Scientist: This site on 7,8-dihydroneopterin aldolase from Bacteroidales mixes hydrophobic side chains with charged groups and exposed loop backbone. How can a helical minibinder cover the greasy parts without stranding polar groups away from water?

The target sequence is: MAMTTKIEVNGLRMQGYHGVFAQETRVGNLFSYDVEVIVPWLDAAGSDDISLTVSYADIVDVVREVNAEPSRLLEHLALRLRQALLGRFGEIEGGRVRVAKLTPPVAGSEMDSAAVVIEW

The starting binder, 74 residues long, is: GSKEIIPISPEEKENQVYSLRQLIKYAFRENLSPAEVRYVLNGFQELADEFANDALAEVVARLTVKAEEYEAAQ

Predicted structure:
């Protein structure tokens, strides 16, 4: 059985301006990103050569770039993140992205977050 | 153009108040900087003026006092 590598960035938090309400686009909200990418086993793990693997630092950069452009829907934000990861890293065999709004503007409801998950 | 009060529904006004309370609650829970807290409060004051949201303005005023206490404790 060929080995695969799962690379995760979990709980990456940053301010973003995604949403449709005025407070969301003007003041913003706090977002949390979880990213999981599945790549084939790479000689980087055996050779300690960073040029041969997907770096979690590169994943963080992709998330920052995607987060910097506002989206109206969390579903669209999640799709943009998936597409950006696939465009940046050709070796991805599968993955999962979770985008969460930590301060959703739903009056009368107490919740820790509202989130969208895309798996492929 | 001229300054314009943008009408929003009572439900949207309530959502603005809720959003402010949640952001400040999160900021204190996660120990965000006083500058981050002030940014939020200033932004919501602008919204209160723009949308004539008196309830929001009242909450901003109350939380501004709490934010000053938070800053003094740093």
């Amino acid at each position: 059985m060929a080995m695969t590598t799962k690379i995760e960035v979990n709980g990456l938090r940053m301010q973003g301006y995604h949403g449709v309400f005025a407070q969301e686009t003007r003041v913003g909200n706090l977002f949390s990103y979880d990213v999981e990418v599945i790549v084939p086993w790479l000689d980087a793990a055996g050779s300690d050569d960073i040029s041969l693997t997907v770096s979690y630092a590169d994943i963080v950069d992709v998330v920052r770039e995607v987060n910097a452009e506002p989206s109206r829907l969390l579903e669209h934000l999640a799709l943009r993140l998936r597409q950006a990861l696939l465009g940046r890293f050709g070796e991805i065999e599968g993955g999962r992205v979770r985008v969460a709004k930590l301060t959703p503007p739903v009056a009368g409801s107490e919740m820790d977050s509202a989130a969208v998950v895309i798996e492929w | 153009g001229s300054k314009e009060i943008i009408p929003i529904s009572p439900e949207e006004k309530e959502n603005q108040v809720y959003s402010l309370r949640q952001l400040i609650k999160y900021a204190f829970r996660e120990n965000l900087s006083p500058a981050e807290v002030r940014y939020v409060l200033n932004g919501f004051q602008e919204l209160a003026d723009e949308f004539a949201n008196d309830a929001l303005a009242e909450v901003v005023a109350r939380l501004t006092v709490k934010a000053e206490e938070y800053e003094a404790a740093q």

Colleague: We can compare each design with the working design, meaning the best so far. All structures and binding effects here are computational predictions, not experimental measurements.

Scientist: Binder Y18 lies against target P105, V106 and A107 and hydrogen-bonds to the S109 backbone. What does Y18F do?

Colleague: It is predicted to strengthen binding, and enters the working design. F18 keeps the packing without the hydrogen bond, so the hydroxyl may not repay the cost of leaving water.

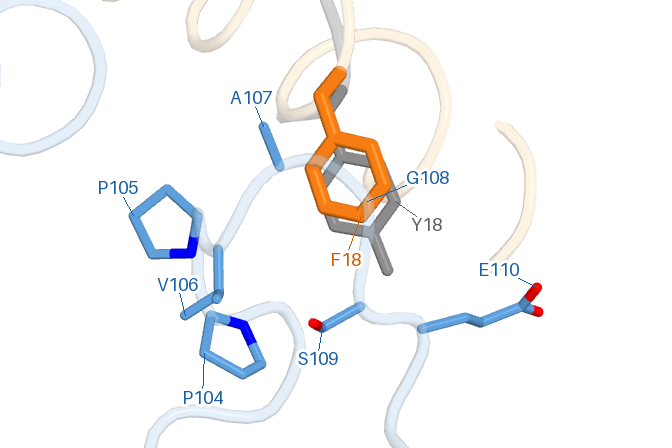
Y18F beside target residues P104 through E110, with the old side chain gray, the new one orange and target residues blue. Each close-up shows one of several predicted models, with close polar atoms joined by dashes; some don't hold up in repeat predictions, and the text doesn't count them.

Scientist: Binder L23 rests on target T103. How about L23V?

Colleague: Predicted binding is weaker, so leucine stays. V23 only grazes target N29 and T103, probably because it is too short to pack there.

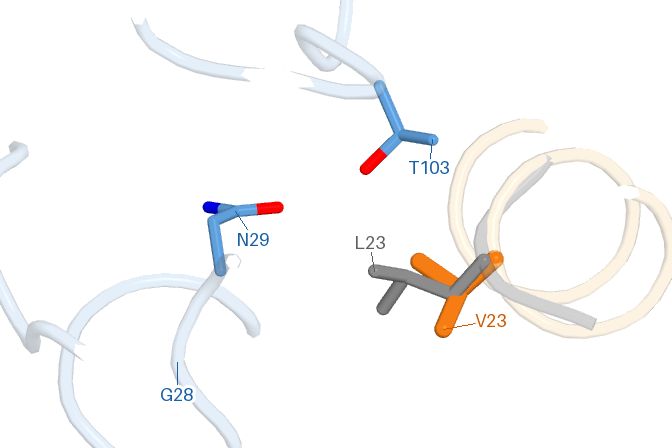
L23V near target G28, N29 and T103.

Scientist: Consider F18Y+S19L+L23T+G43W. Beforehand, F18 covers target P105 through A107, S19 hydrogen-bonds to target Q23, L23 meets target T103, and G43 brushes target V27.

Colleague: Predicted binding is greatly reduced, and none is kept. The binder cannot be placed reliably, so contacts offer no explanation and no single substitution can be blamed.

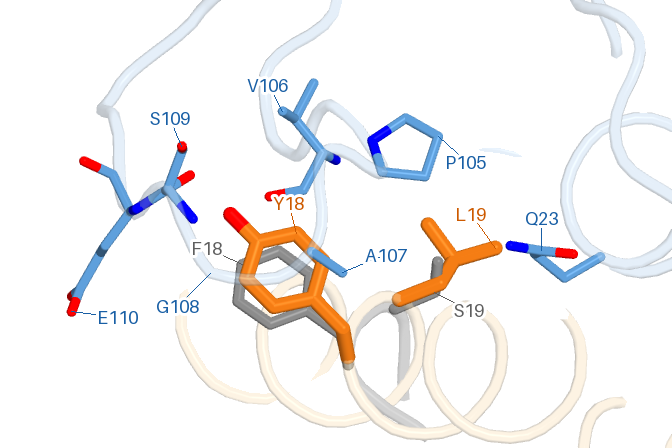
F18Y and S19L overlaid on the earlier design's pose, with target Q23 and P105 through E110.

Scientist: Binder K25 forms a salt bridge with target E110. What happens with K25R?

Colleague: Predicted binding is essentially unchanged, and lysine stays. Arginine makes the same bridge, suggesting that either positive group serves.

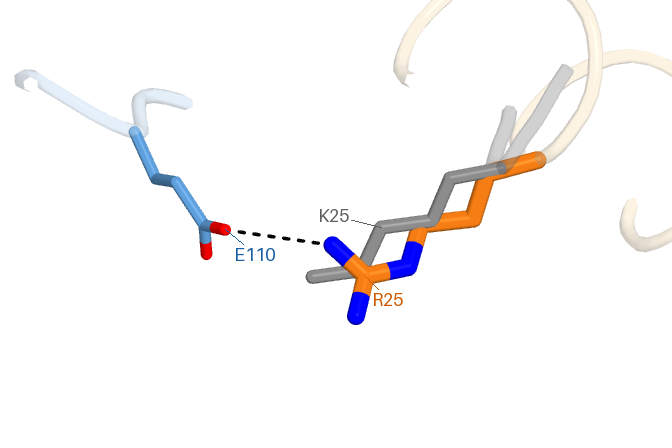
K25R with target E110.

Scientist: And F44I, where the binder's ring sits against target Q23 and V27?

Colleague: That is predicted to weaken binding sharply, so F44 remains. No dependable pose emerges, though a smaller, branched side chain may be a poor replacement for a broad ring.

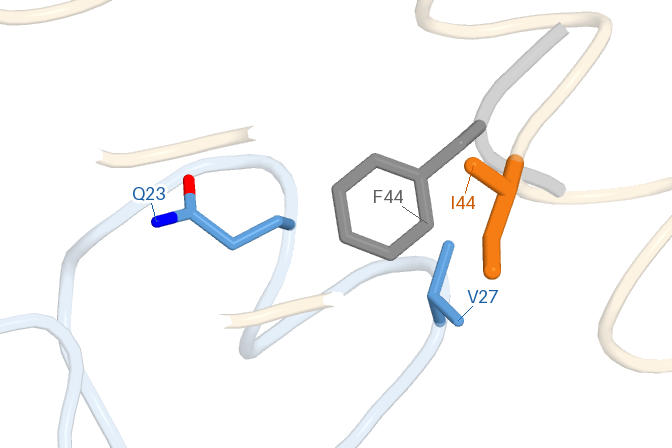
F44I with target Q23 and V27.

Scientist: What about N15Q+F18Y+K25R+A55E? N15 lightly touches target F21, Q23 and P105 through A107, F18 packs against that same loop, K25 pairs with target E110, and A55 has no lasting contact.

Colleague: Predicted binding is reduced, and the set is dropped. Q15 packs against target F21, while Y18 contacts target V106 and A107 and bonds to the S109 backbone. R25 keeps the bridge, and E55 finds no steady partner. The restored hydroxyl may contribute, given the earlier comparison at binder position 18.

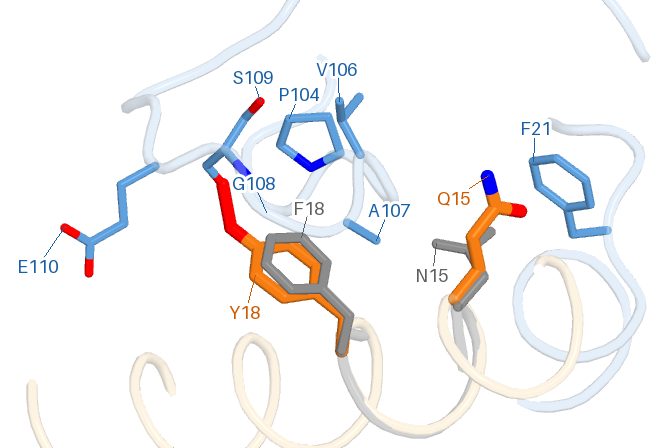
F18Y and N15Q near target F21, P104 and V106 through E110.

Scientist: Binder E30 makes a salt bridge with target R13. How does E30K fare?

Colleague: It is predicted to weaken binding, so glutamate stays. K30 puts a positive charge near target R13, and the two probably repel.

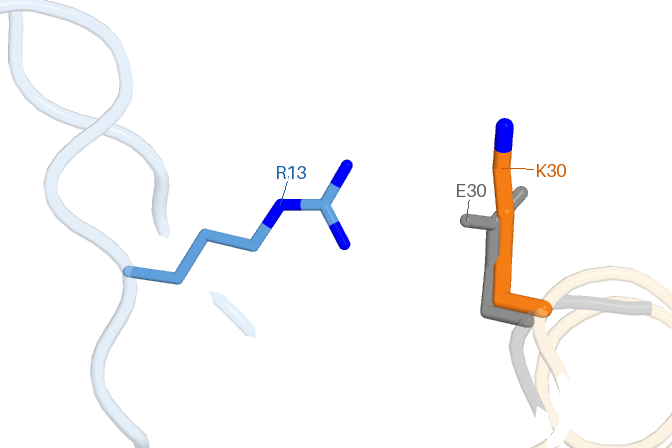
E30K beside target R13.

Scientist: Binder Y26 hydrogen-bonds to target R13 and lies on L30, L102 and T103. What follows from Y26F?

Colleague: Predicted binding is improved, and F26 is carried forward. It loses the bond but keeps the packing, while binder N15 gains contact with target A107, and F18 with target G108 and S109. This largely nonpolar patch seems to prefer a side chain without the hydroxyl.

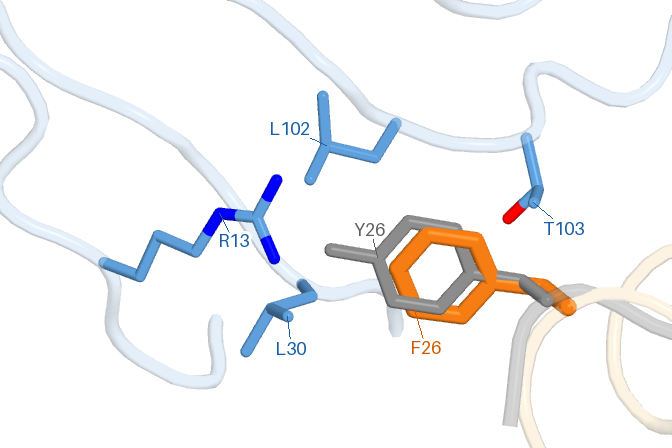
Y26F among target R13, L30, L102 and T103.

Scientist: Back at binder F44, against target Q23 and V27, what does F44Y give?

Colleague: Predicted binding is stronger, so Y44 joins the working design. It touches the same two residues, while binder V40 loses its packing with target V27. These contacts do not explain the gain.

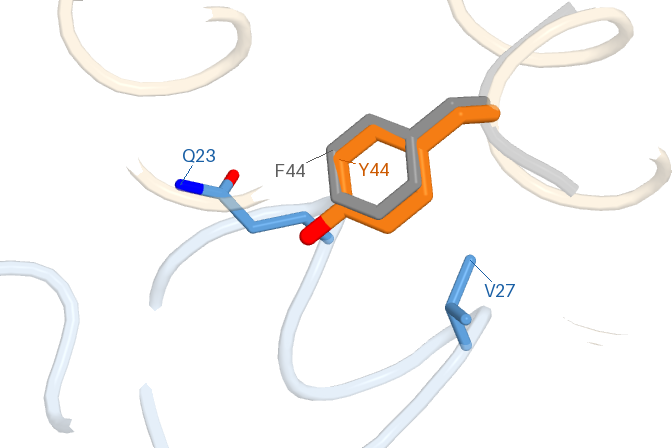
F44Y with target Q23 and V27.

Scientist: Binder N15 now packs against target P105 and A107 and hydrogen-bonds to their backbone. What about N15L?

Colleague: Predicted binding is about the same, so asparagine stays. L15 contacts target F21, P105 and A107, and binder F18 loses its packing with A107. Added hydrophobic contact may offset the lost bonds.

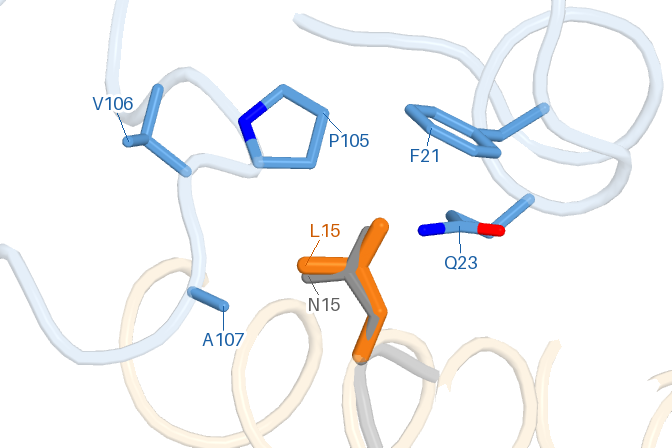
N15L near target F21, Q23, P105, V106 and A107.

Scientist: Binder L23 now only skims target G28, N29 and T103. How does L23F do?

Colleague: Predicted binding is much weaker, and the substitution is discarded. F23 hardly reaches target T103. Binder V40 regains target V27, but binder Y39 loses both its packing and its backbone bond there, so the bulky ring may shift the neighboring interface.

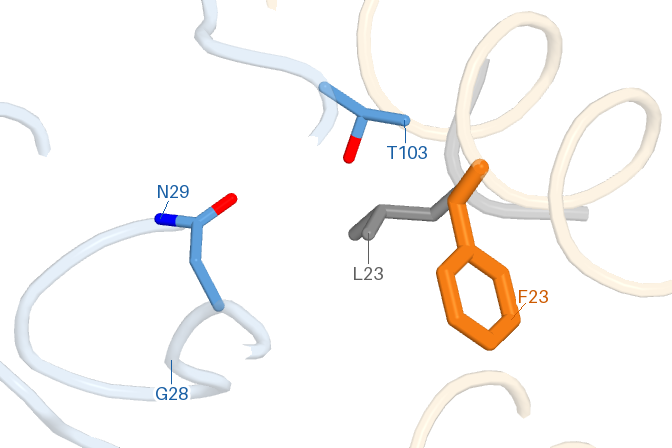
L23F near target G28, N29 and T103.

Scientist: Binder Y39 hydrogen-bonds to target Y17 and the V27 backbone, and also leans on V27. What does Y39I do?

Colleague: It is predicted to weaken binding greatly, so tyrosine remains. I39 makes no persistent target contact, probably because it lacks both the reach and the hydroxyl.

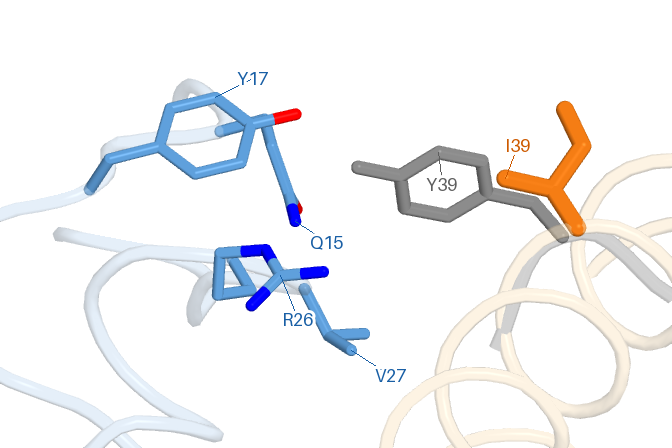
Y39I with target Q15, Y17, R26 and V27.

Scientist: Binder E12 makes glancing contact with target F21. What happens with E12K?

Colleague: Predicted binding is sharply reduced, and E12 stays. There is no reliable pose, and that faint contact does not explain the loss. Charge reversal might disturb longer-range electrostatics or the binder's own helix.

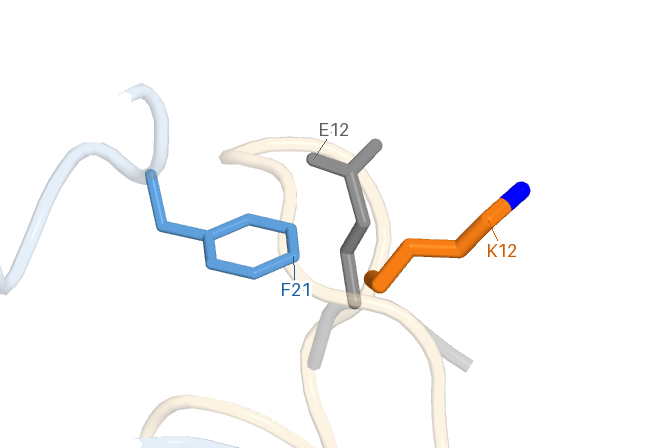
E12K overlaid on the earlier design's pose, beside target F21.

Scientist: Binder S19 touches target Q23 and hydrogen-bonds to it. And S19A?

Colleague: Predicted binding is far weaker, so serine is retained. A19 packs against target P105 instead. Since only a hydroxyl is removed, its bond to target Q23 is probably important.

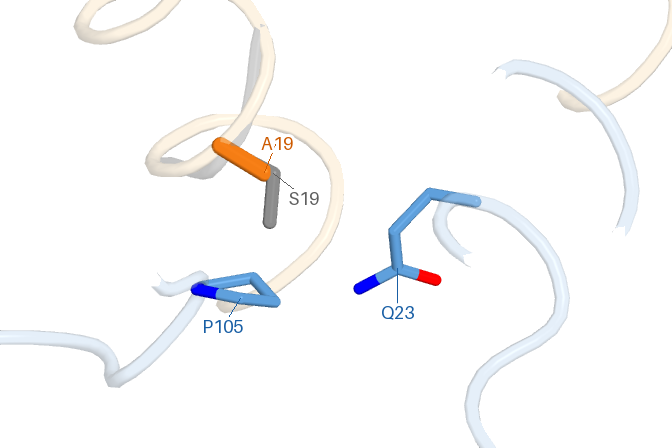
S19A with target Q23 and P105.

Scientist: Take N15L+L23Q+K25R+A52G. N15 bonds to the backbone of target P105 and A107, L23 grazes target G28, N29 and T103, K25 pairs with target E110, and A52, in a binder loop, has no steady contact.

Colleague: Together they are predicted to strengthen binding, and all four are adopted. L15 packs against target F21, P105, V106 and A107, binder Q23 bonds to the target G28 backbone, R25 keeps the bridge, and G52 has no stable partner.

Elsewhere, binder E12 gains packing with target F21, F18 with target E110, and Q22 gains a bond to the target T103 backbone. Binder F18 and F26 lose target A107 and L30, respectively. N15L and K25R were each neutral alone, making the glutamine's new bond a plausible contributor, but neither L23Q nor A52G is isolated.

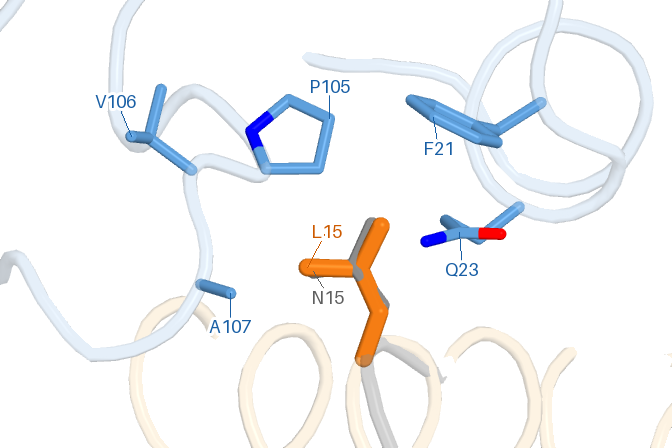
N15L among target F21, Q23, P105, V106 and A107.

Scientist: Binder F26 now rests on target L102 and T103. What about F26M?

Colleague: Predicted binding is effectively unchanged, so F26 stays. M26 contacts target L30 and T103. Binder Q23 gains a bond to target N29, while binder Q22 loses its bonds to the backbone of target T103, P104 and M111. A flexible hydrophobic side chain apparently serves about as well as the ring.

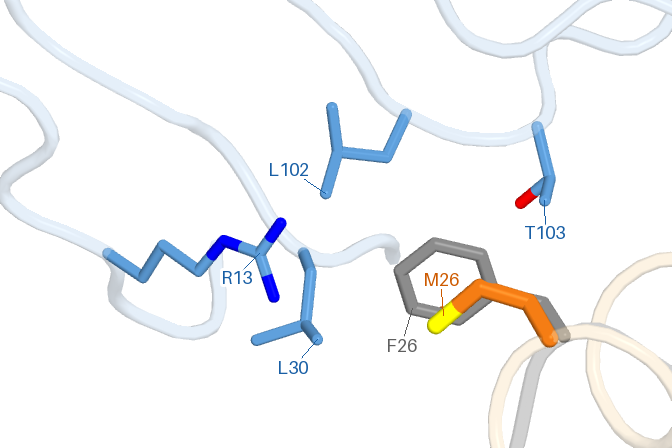
F26M among target R13, L30, L102 and T103.

Scientist: Binder E30 now only brushes target R13. How does E30M fare?

Colleague: Predicted binding holds about level, and E30 remains. M30 touches target R13 just as lightly. The earlier loss with lysine may therefore reflect repulsion more than a missing bridge.

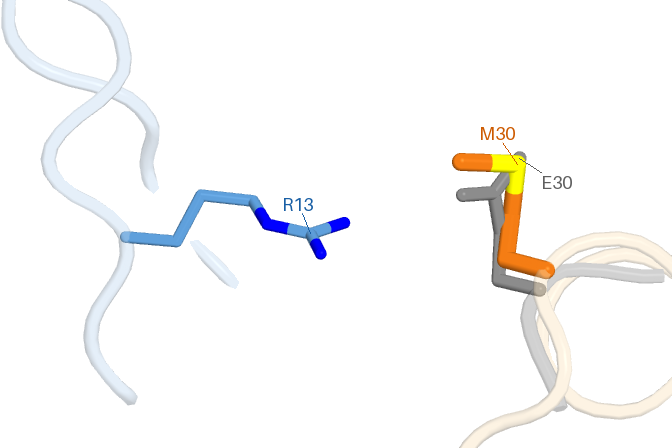
E30M beside target R13.

Scientist: Binder F18 lies along target V106, G108, S109 and E110. What does F18H give?

Colleague: Predicted binding is much the same, so F18 stays. H18 hydrogen-bonds to the backbone of target V106 and S109, which may compensate for the lost packing.

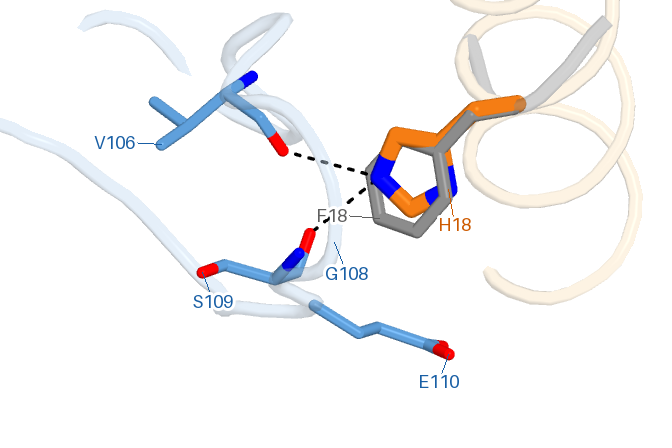
F18H with target V106, G108, S109 and E110.

Scientist: Which design is best overall?

Colleague: The one carrying N15L+Y18F+L23Q+K25R+Y26F+F44Y+A52G. Its predicted binding is far stronger than the starting binder's, and its interface is modelled with confidence.

Its sequence is: GSKEIIPISPEEKELQVFSLRQQIRFAFRENLSPAEVRYVLNGYQELADEFGNDALAEVVARLTVKAEEYEAAQ

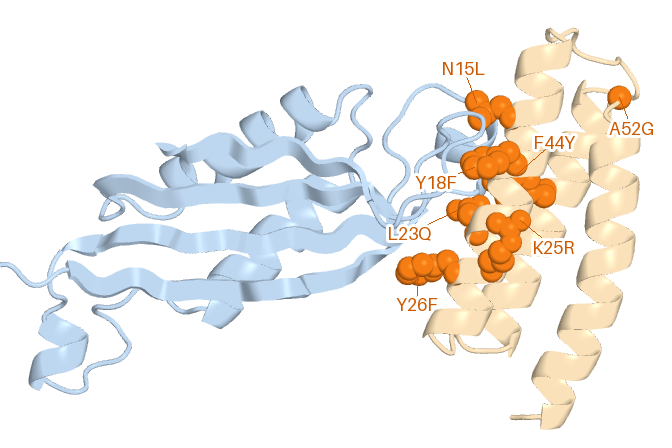
The whole final complex, with the target pale blue, the binder pale orange and side chains that differ from the start as orange spheres.

Scientist: What does this target want from a binder?

Colleague: On the binder's first helix, the predictions favor phenylalanine over tyrosine at 18, along the target loop around V106, and at 26, against target L102 and T103. Histidine at 18 and methionine at 26 do about as well, and position 15 accepts leucine or asparagine. On the second helix, they favor a ring at 44, preferably tyrosine, over target Q23 and V27.

They also favor well-placed polar groups: binder S19 for target Q23, and binder Y39 for target Y17 and V27. In the best design, binder Q22 and Q23 bond to target backbone, while binder R25, R29 and E50 pair with target E110, D112 and R26, respectively. Lysine also serves at 25.

On the binder, the predictions argue against lysine at 12 or 30, alanine at 19, valine or phenylalanine at 23, and isoleucine at 39 or 44.